Nanobody variants against the PPIase domain of mouse FKBP10

The target is an FKBP-type PPIase domain of peptidyl-prolyl cis-trans isomerase FKBP10 from Mus musculus.

Target sequence: GDFMRYHYNGSLMDGTLFDSSYSRNHTYNTYVGQGYIIPGMDQGLQGACIGERRRITVPPHLAYGENGTGDKIPGSAVLIFDVHVIDFH

Starting nanobody (VHH), numbered sequentially along the chain: EVQLVESGGGLVQPGGSLRLSCAASGFTFGSYAMSWVRQAPGKGLEWIGRIFAGGVTYYNPSLKSLVTISRDNSKNTLYLQMNSLRAEDTATYYCARGKDLRPPEYDIWGQGTTVTVSS

Structure prediction before any mutation:
């Protein structure tokens, strides 16, 4: 359960950006492994090191499922997160 | 209108079991992470657990052996099974909808159902 600070871009398989910490000019700060984020990210960030850049591909059942969510994430979407780990404690 | 309505609370003896239900309406239930949270009299909120759209569950470690969260997306219903209840489990139990990109934050709450564990 480490507390991690990271930057990320979240995009669909076609490259469409749906979310970004960079556009908010702030890191995303959360505990990892405790269900504070979608399961695909929780699993994909395991073992990350400070300064690491990692691409995490998240299938729909570990994200928003058959229905998707909001305007930007359609049903059954595979999500791609490009993550830059800033620190953790 | 978006609503969450809990039910199934009541009086139960120590060692007993209850299943609570949370009926959702007015939104696409299957898209959202859902949580159970409780508040004992005079205490703060205590997170019980969360279930994601695909069925993956996370639990408060102190409650993990006592509770099971499930969902039936075809019925727009979230469930909390509680076993081996003790007096300290007396609380109002709430279901809450997680924000779509930030599920530990909640934007819709039910009104709660009260569980009293007493002999």
């Amino acid at each position: 359960g480490d507390f991690m600070r990271y930057h990320y871009n979240g995009s669909l398989m076609d490259g469409t950006l749906f979310d970004s910490s960079y556009s908010r000019n702030h890191t995303y700060n959360t505990y990892v492994g405790q269900g504070y984020i979608i399961p695909g990210m929780d699993q994909g960030l395991q073992g990350a090191c400070i300064g690491e850049r990692r691409r995490i591909t998240v299938p729909p059942h570990l994200a928003y499922g058959e229905n998707g969510t909001g305007d930007k994430i359609p049903g059954s979407a595979v999500l791609i997160f490009d993550v830059h780990v800033i620190d953790f404690h | 209108e978006v609503q969450l309505v809990e039910s199934g609370g009541g009086l139960v003896q120590p060692g007993g079991s209850l299943r609570l239900s949370c009926a959702a309406s007015g939104f696409t239930f299957g898209s959202y992470a859902m949580s159970w949270v409780r508040q004992a009299p005079g205490k703060g909120l205590e997170w019980i657990g969360r279930i994601f759209a695909g069925g993956v569950t996370y639990y408060n470690p102190s409650l993990k052996s006592l509770v099971t969260i499930s969902r039936d997306n075809s019925k727009n219903t979230l469930y909390l099974q509680m076993n081996s209840l003790r007096a300290e489990d007396t609380a109002t139990y709430y279901c809450a909808r997680g924000k779509d990109l930030r599920p530990p934050e909640y934007d819709i709450w039910g009104q709660g159902t009260t569980v009293t564990v007493s002999s």

All structures and binding outcomes here are predicted, and none is measured.

(1) The L101→R variant is predicted to bind the target worse than the starting design, which is the initial running best. In CDR3, L101 lies against target D19 and Y64. Arginine could in principle pair with the aspartate, but this variant cannot be placed reliably on the target, so there are no new contacts to explain the result. The mutation is set aside.

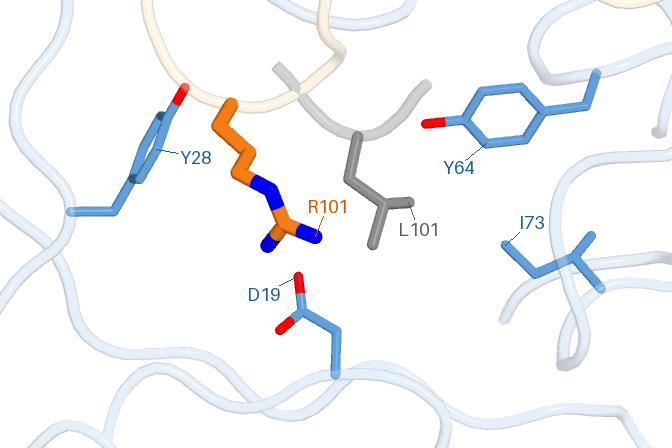
L101→R, laid onto the earlier design's pose near target D19, Y28, Y64 and I73, with the old side chain gray, the new one orange and target residues blue. Dashes in these pictures mark polar contacts in a single prediction; the description keeps to bonds found in a majority of the models.

(2) The change Y58→N + P104→V loosens the binder's predicted hold on the target. Y58 in CDR2 rests on target Q34, G35 and D42 and hydrogen-bonds to D42, while P104 in CDR3 touches target Y36. The variant has no well-defined binding position. Asparagine may be too short to replace the tyrosine, but the loss cannot be assigned to either mutation alone, and neither is kept.

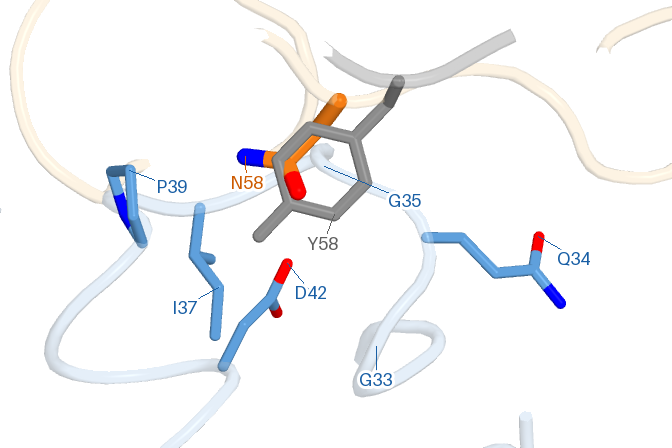
Y58→N beside target Q34, G35, P39 and D42.

(3) The Y58→Q variant is modelled to bind less tightly than the running best, and its placement on the target is uncertain. Glutamine can donate a hydrogen bond, as tyrosine does to target D42, but it has no ring to lay over target Q34 and G35. A polar group alone appears insufficient here, and Y58 stays.

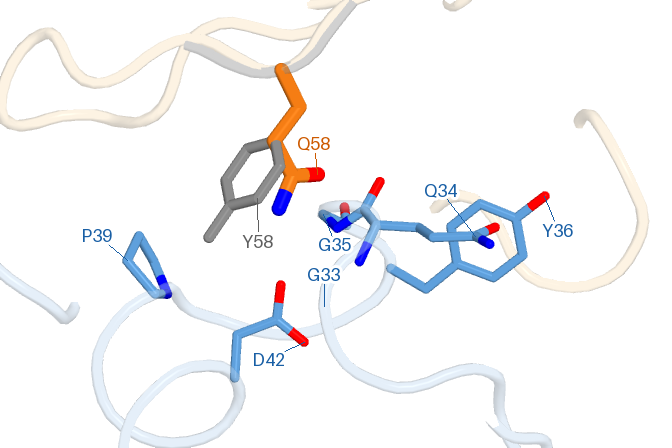
Y58→Q, laid onto the earlier design's pose, with target Q34, G35 and D42.

(4) Predicted affinity after A53→W stands below that of the running best. A53 in CDR2 sits against target Y64, and no dependable complex emerges with tryptophan in its place. A likely reason is that a space suited to a methyl group cannot take an indole ring. Alanine is retained.

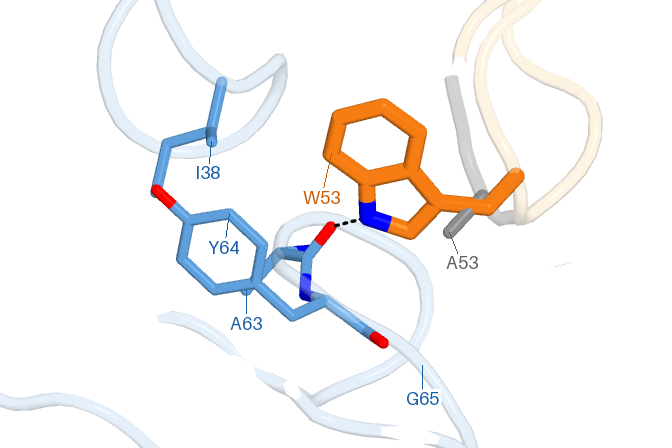
A53→W among target I38, A63, Y64 and G65.

(5) With Y58→L, computed affinity for the target worsens. Leucine offers a hydrophobic surface, but it is branched where tyrosine is flat, and it has no hydroxyl for target D42. The binding geometry is unresolved, and the result suggests that hydrophobicity alone does not replace Y58 either. The running best is unchanged.

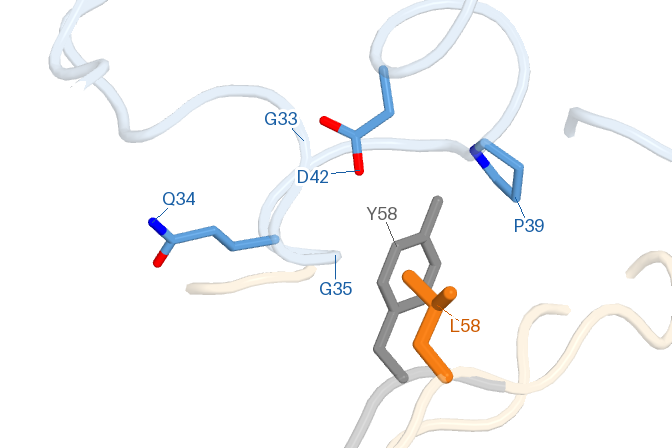
Y58→L near target Q34, G35 and D42.

(6) If D100→T is made in this binder, predicted binding stays about the same. This CDR3 position hydrogen-bonds to target Y64 through its backbone and touches target T69. Threonine preserves both interactions, which may explain the tolerance, and adds packing against Y64. Elsewhere, binder L101 gains a backbone hydrogen bond to target Y28, while binder Y58 loses its packing against target D42. The mutation is not carried forward.

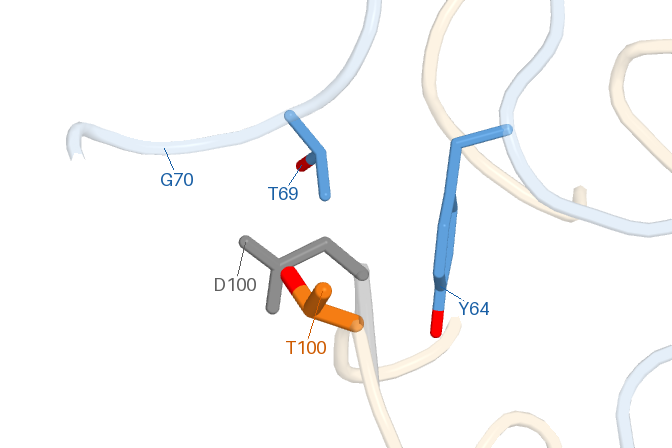
D100→T with target Y64, T69 and G70.

(7) The R50→I variant is expected to bind the target worse. R50 in CDR2 donates a hydrogen bond to the backbone of target G35. The shorter, nonpolar isoleucine side chain cannot do this, and the variant finds no convincing position on the target. The site probably needs a donor with long reach, and R50 remains.

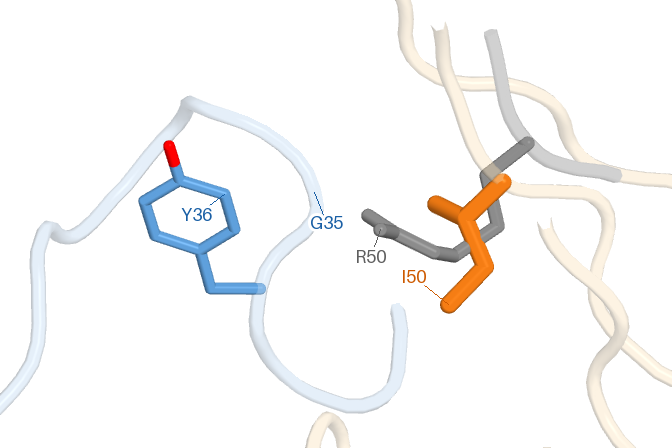
R50→I next to target G35 and Y36.

(8) The change P104→A tightens the binder's modelled hold on the target. Proline and alanine both lie against target Y36, so the contacts do not account for the gain. One possibility is that removing the proline ring lets the CDR3 backbone settle more favorably. This variant becomes the running best.

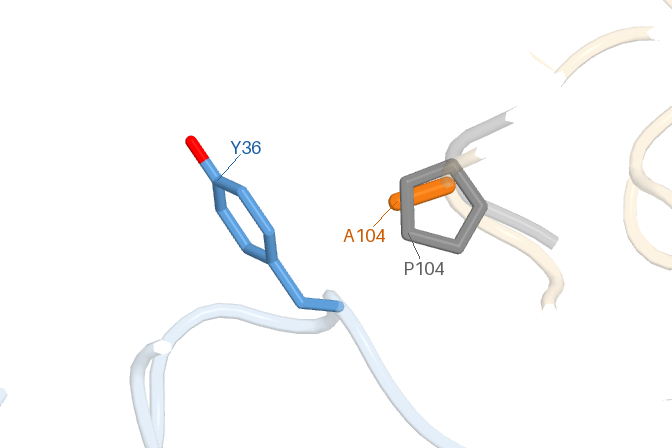
P104→A against target Y36.

(9) The complex with the D100→L + L101→R variant is predicted to be far tighter than that of the running best. L100 keeps the backbone hydrogen bond to target Y64 and the contact with target T69, and adds packing against Y64. Position 101 gives up leucine's packing against target F18, D19 and Y64. Arginine instead forms a salt bridge with target D19 and a backbone hydrogen bond to target Y28, although it also lies against the like-charged target R24.

Nearby, binder R102 is no longer close to target R24 and gains a hydrogen bond to the backbone of target N29, and binder P103 meets target Y36. Binder S31 and Y58 lose packing against target T69 and D42, respectively. This comparison cannot divide the credit between the mutations. The same arginine is unfavorable in variant 1, alongside D100 and P104, so its value seems to depend on the surrounding loop. Both mutations join A104 in the running best.

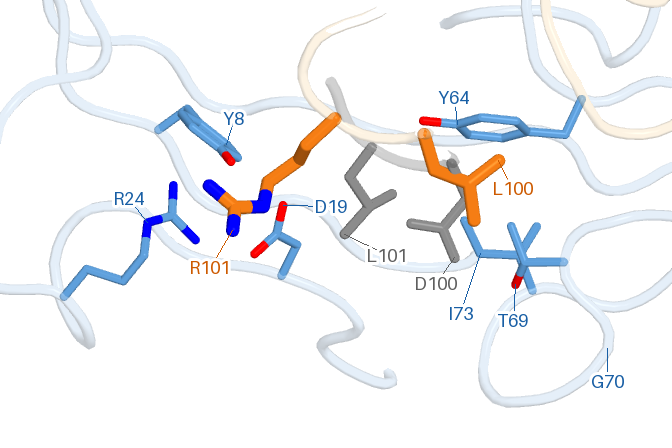
D100→L + L101→R with target D19, R24, Y64 and T69.

(10) Computed affinity after S31→R + Y58→R stands far below that of the running best. S31 in CDR1 hydrogen-bonds to the backbone of target G68, and Y58 to target D42. With a long, charged side chain at each site, the binder cannot be positioned with confidence. The earlier substitutions of Y58 make its loss a plausible cause, but S31→R may contribute too. Both are discarded.

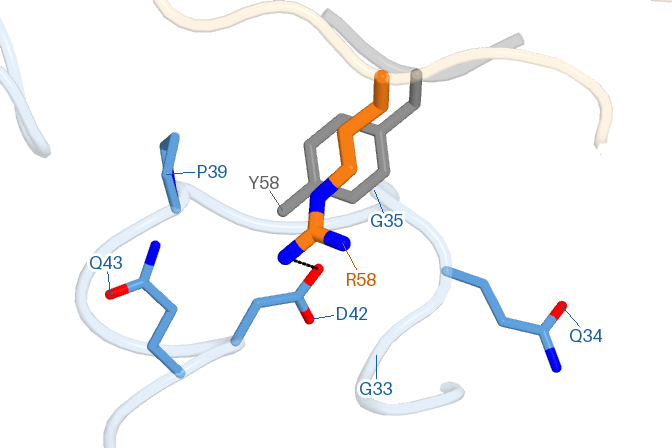
Y58→R near target Q34, G35, D42 and Q43.

(11) With A104→T, predicted affinity for the target worsens. Threonine touches target Y36 as alanine does, so the contacts leave the difference unexplained. Since alanine also outperforms proline, a small, unbranched side chain may fit best against this ring. A104 is kept.

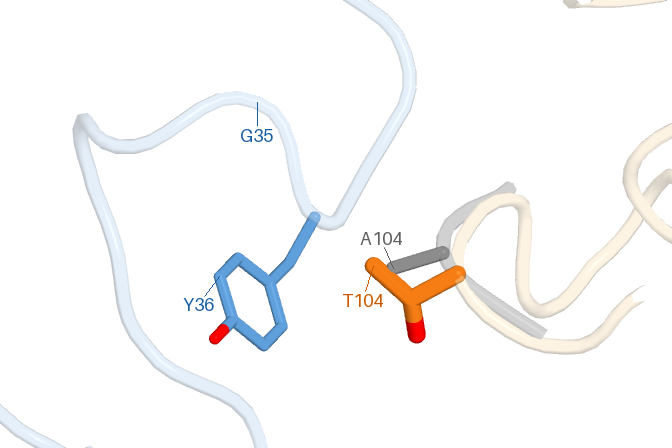
A104→T beside target G35 and Y36.

(12) If Y58→Q is made in the current running best, modelled binding drops sharply. The ring that covers target Q34 and G35 and presents a hydroxyl to target D42 is removed, and again no reliable complex results. The revised CDR3 evidently does not make up for this loss in CDR2, and the tyrosine stays.

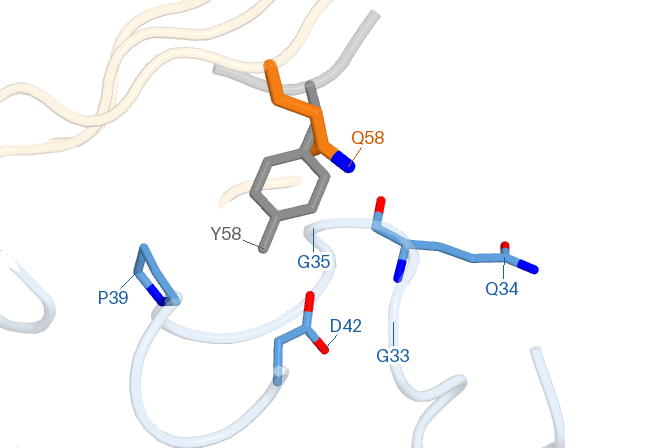
Y58→Q with target G33, Q34, G35, P39 and D42.

(13) The R102→Y variant is predicted to bind the target worse. Tyrosine at this CDR3 position still leans on target Y28, but the hydrogen bond from arginine to the backbone of target N29 disappears. Arginine probably suits the site because its long chain can both lie along the ring and reach the edge of the target strand. R102 is retained.

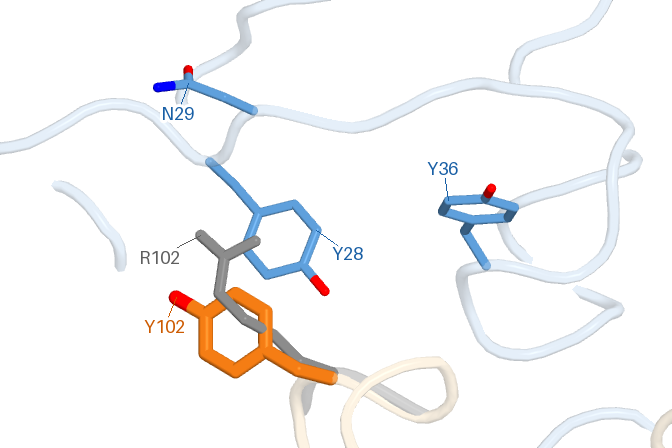
R102→Y near target Y28, N29 and Y36.

(14) The change F52→V greatly loosens the binder's computed hold on the target. F52 in CDR2 covers a largely nonpolar patch formed by target G35, I37, I38 and P39. With valine, the binding position is uncertain. Although hydrophobic, valine is presumably too small to span this surface, and the mutation is rejected.

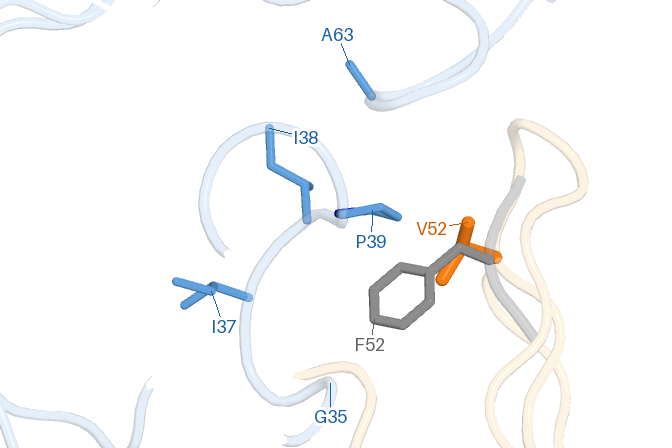
F52→V over target G35, I37, I38 and P39.

(15) The R101→L variant is modelled to bind far less tightly than the running best. Leucine keeps the backbone hydrogen bond to target Y28 but loses the salt bridge with target D19 and the packing against target R24. Binder R102 also loses its bond to target N29 and again lies near the positive charge of R24. This reversal isolates position 101 and shows that arginine matters greatly in the present loop, probably through both the salt bridge and the positioning of its neighbor. R101 stays.

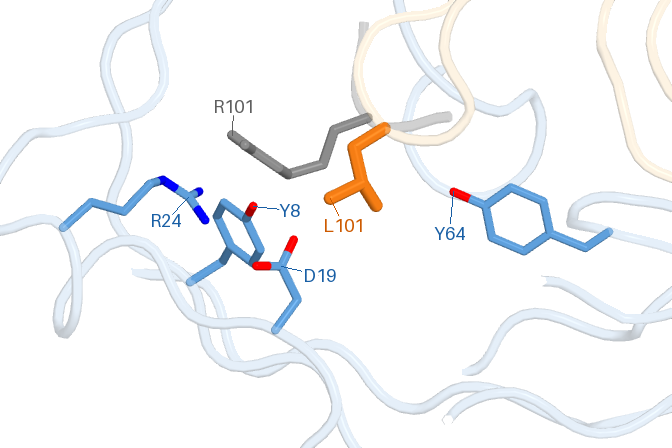
R101→L among target Y8, D19, R24 and Y64.

(16) Expected affinity after R101→L + A104→G stands far below that of the running best. The salt bridge to target D19 and the bond from binder R102 to target N29 are lost again, and glycine, lacking alanine's methyl group, only grazes target Y36. R101→L causes a large predicted loss by itself, so the effect of glycine is unclear, except that it provides no rescue. Neither mutation is kept.

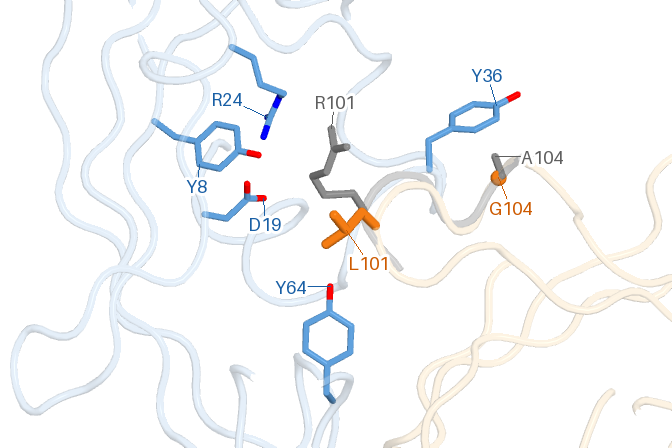
R101→L + A104→G with target D19, R24, Y36 and Y64.

(17) With S31→H, modelled affinity for the target worsens. Histidine lies against target N67, G68 and T69 but gives up serine's hydrogen bond to the G68 backbone. Binder T28 also loses contact with target N67, and binder L100 loses its packing and backbone hydrogen bond with target Y64. The larger side chain seems to disturb the fit along this target loop, and S31 remains.

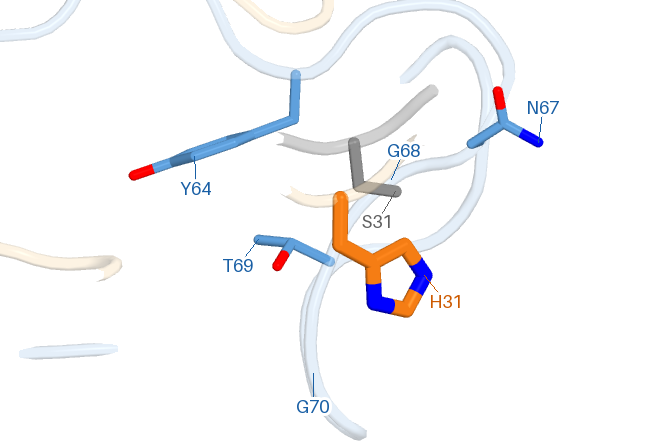
S31→H beside target Y64, N67, G68 and T69.

(18) If L100→I + R101→F is made in this binder, predicted binding goes down. Isoleucine reproduces leucine's contacts with target Y64 and T69. Phenylalanine keeps the backbone bond to target Y28 and nestles against target F18, D19, Y64 and I73, but the salt bridge is gone, as is the bond from binder R102 to target N29. The aromatic packing probably does not repay these polar losses, although an effect of I100 cannot be excluded. The running best is unchanged.

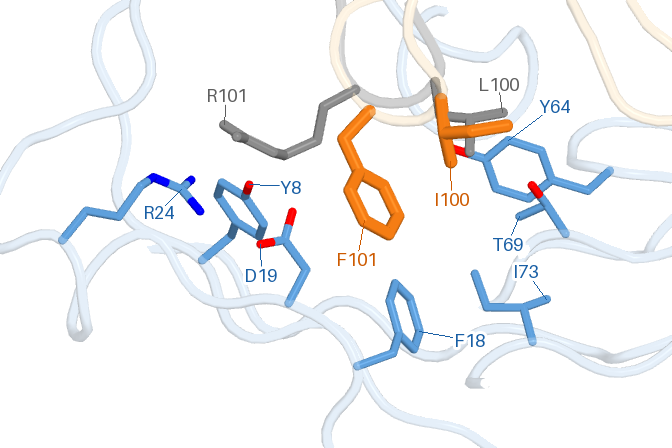
L100→I + R101→F with target F18, D19, Y64, T69 and I73.

(19) The L100→V variant is predicted to bind the target better. Valine retains the backbone hydrogen bond and packing with target Y64 and no longer touches target T69, so no added contact at this position explains the gain. Its compact, β-branched side chain may help hold CDR3 in a suitable shape. This variant becomes the running best.

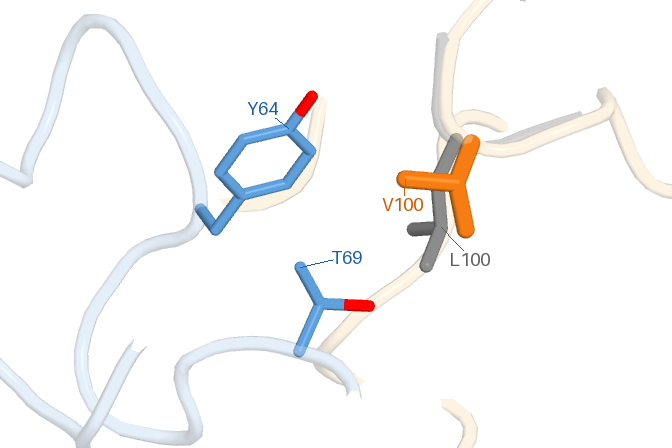
L100→V next to target Y64 and T69.

The best design overall is variant 19, which carries D100→V + L101→R + P104→A relative to the start. Its interface is modelled with confidence, and it is predicted to bind far better than the starting nanobody.

Final sequence: EVQLVESGGGLVQPGGSLRLSCAASGFTFGSYAMSWVRQAPGKGLEWIGRIFAGGVTYYNPSLKSLVTISRDNSKNTLYLQMNSLRAEDTATYYCARGKVRRPAEYDIWGQGTTVTVSS

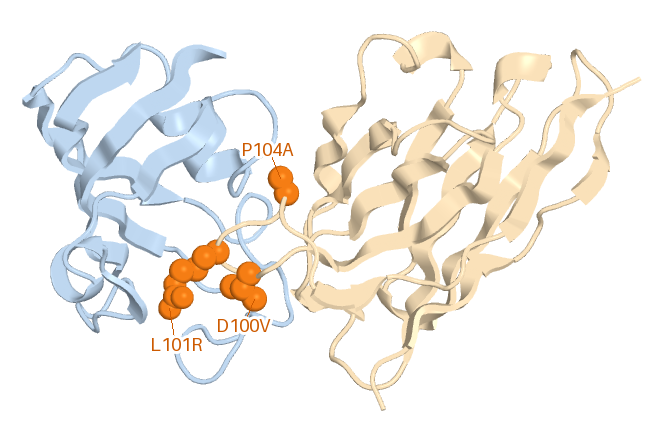
The whole final complex, with the target pale blue, the binder pale orange and the side chains that differ from the start as orange spheres.

The predictions favor a binder that engages this target through both CDR2 and CDR3. In CDR2, they favor a broad aromatic side chain at F52 over target G35 and I37 to P39, and a tyrosine at position 58 that combines ring packing with a hydrogen bond to target D42. R50 supplies a long donor for the target G35 backbone. In CDR3, they favor a compact hydrophobic valine at position 100 against target Y64, an arginine at 101 paired with target D19, and an arginine at 102 that reaches the target N29 backbone. The preference for R101 is conditional, appearing in loops with a hydrophobic residue at 100 and alanine at 104.

Small residues are preferred at binder S31, A53 and A104, which face target G68, Y64 and Y36, respectively. The predictions argue against adding bulk at these sites, removing the CDR2 aromatic rings, or exchanging the interface arginines of the final design for aliphatic or aromatic side chains, even when the replacement offers new packing.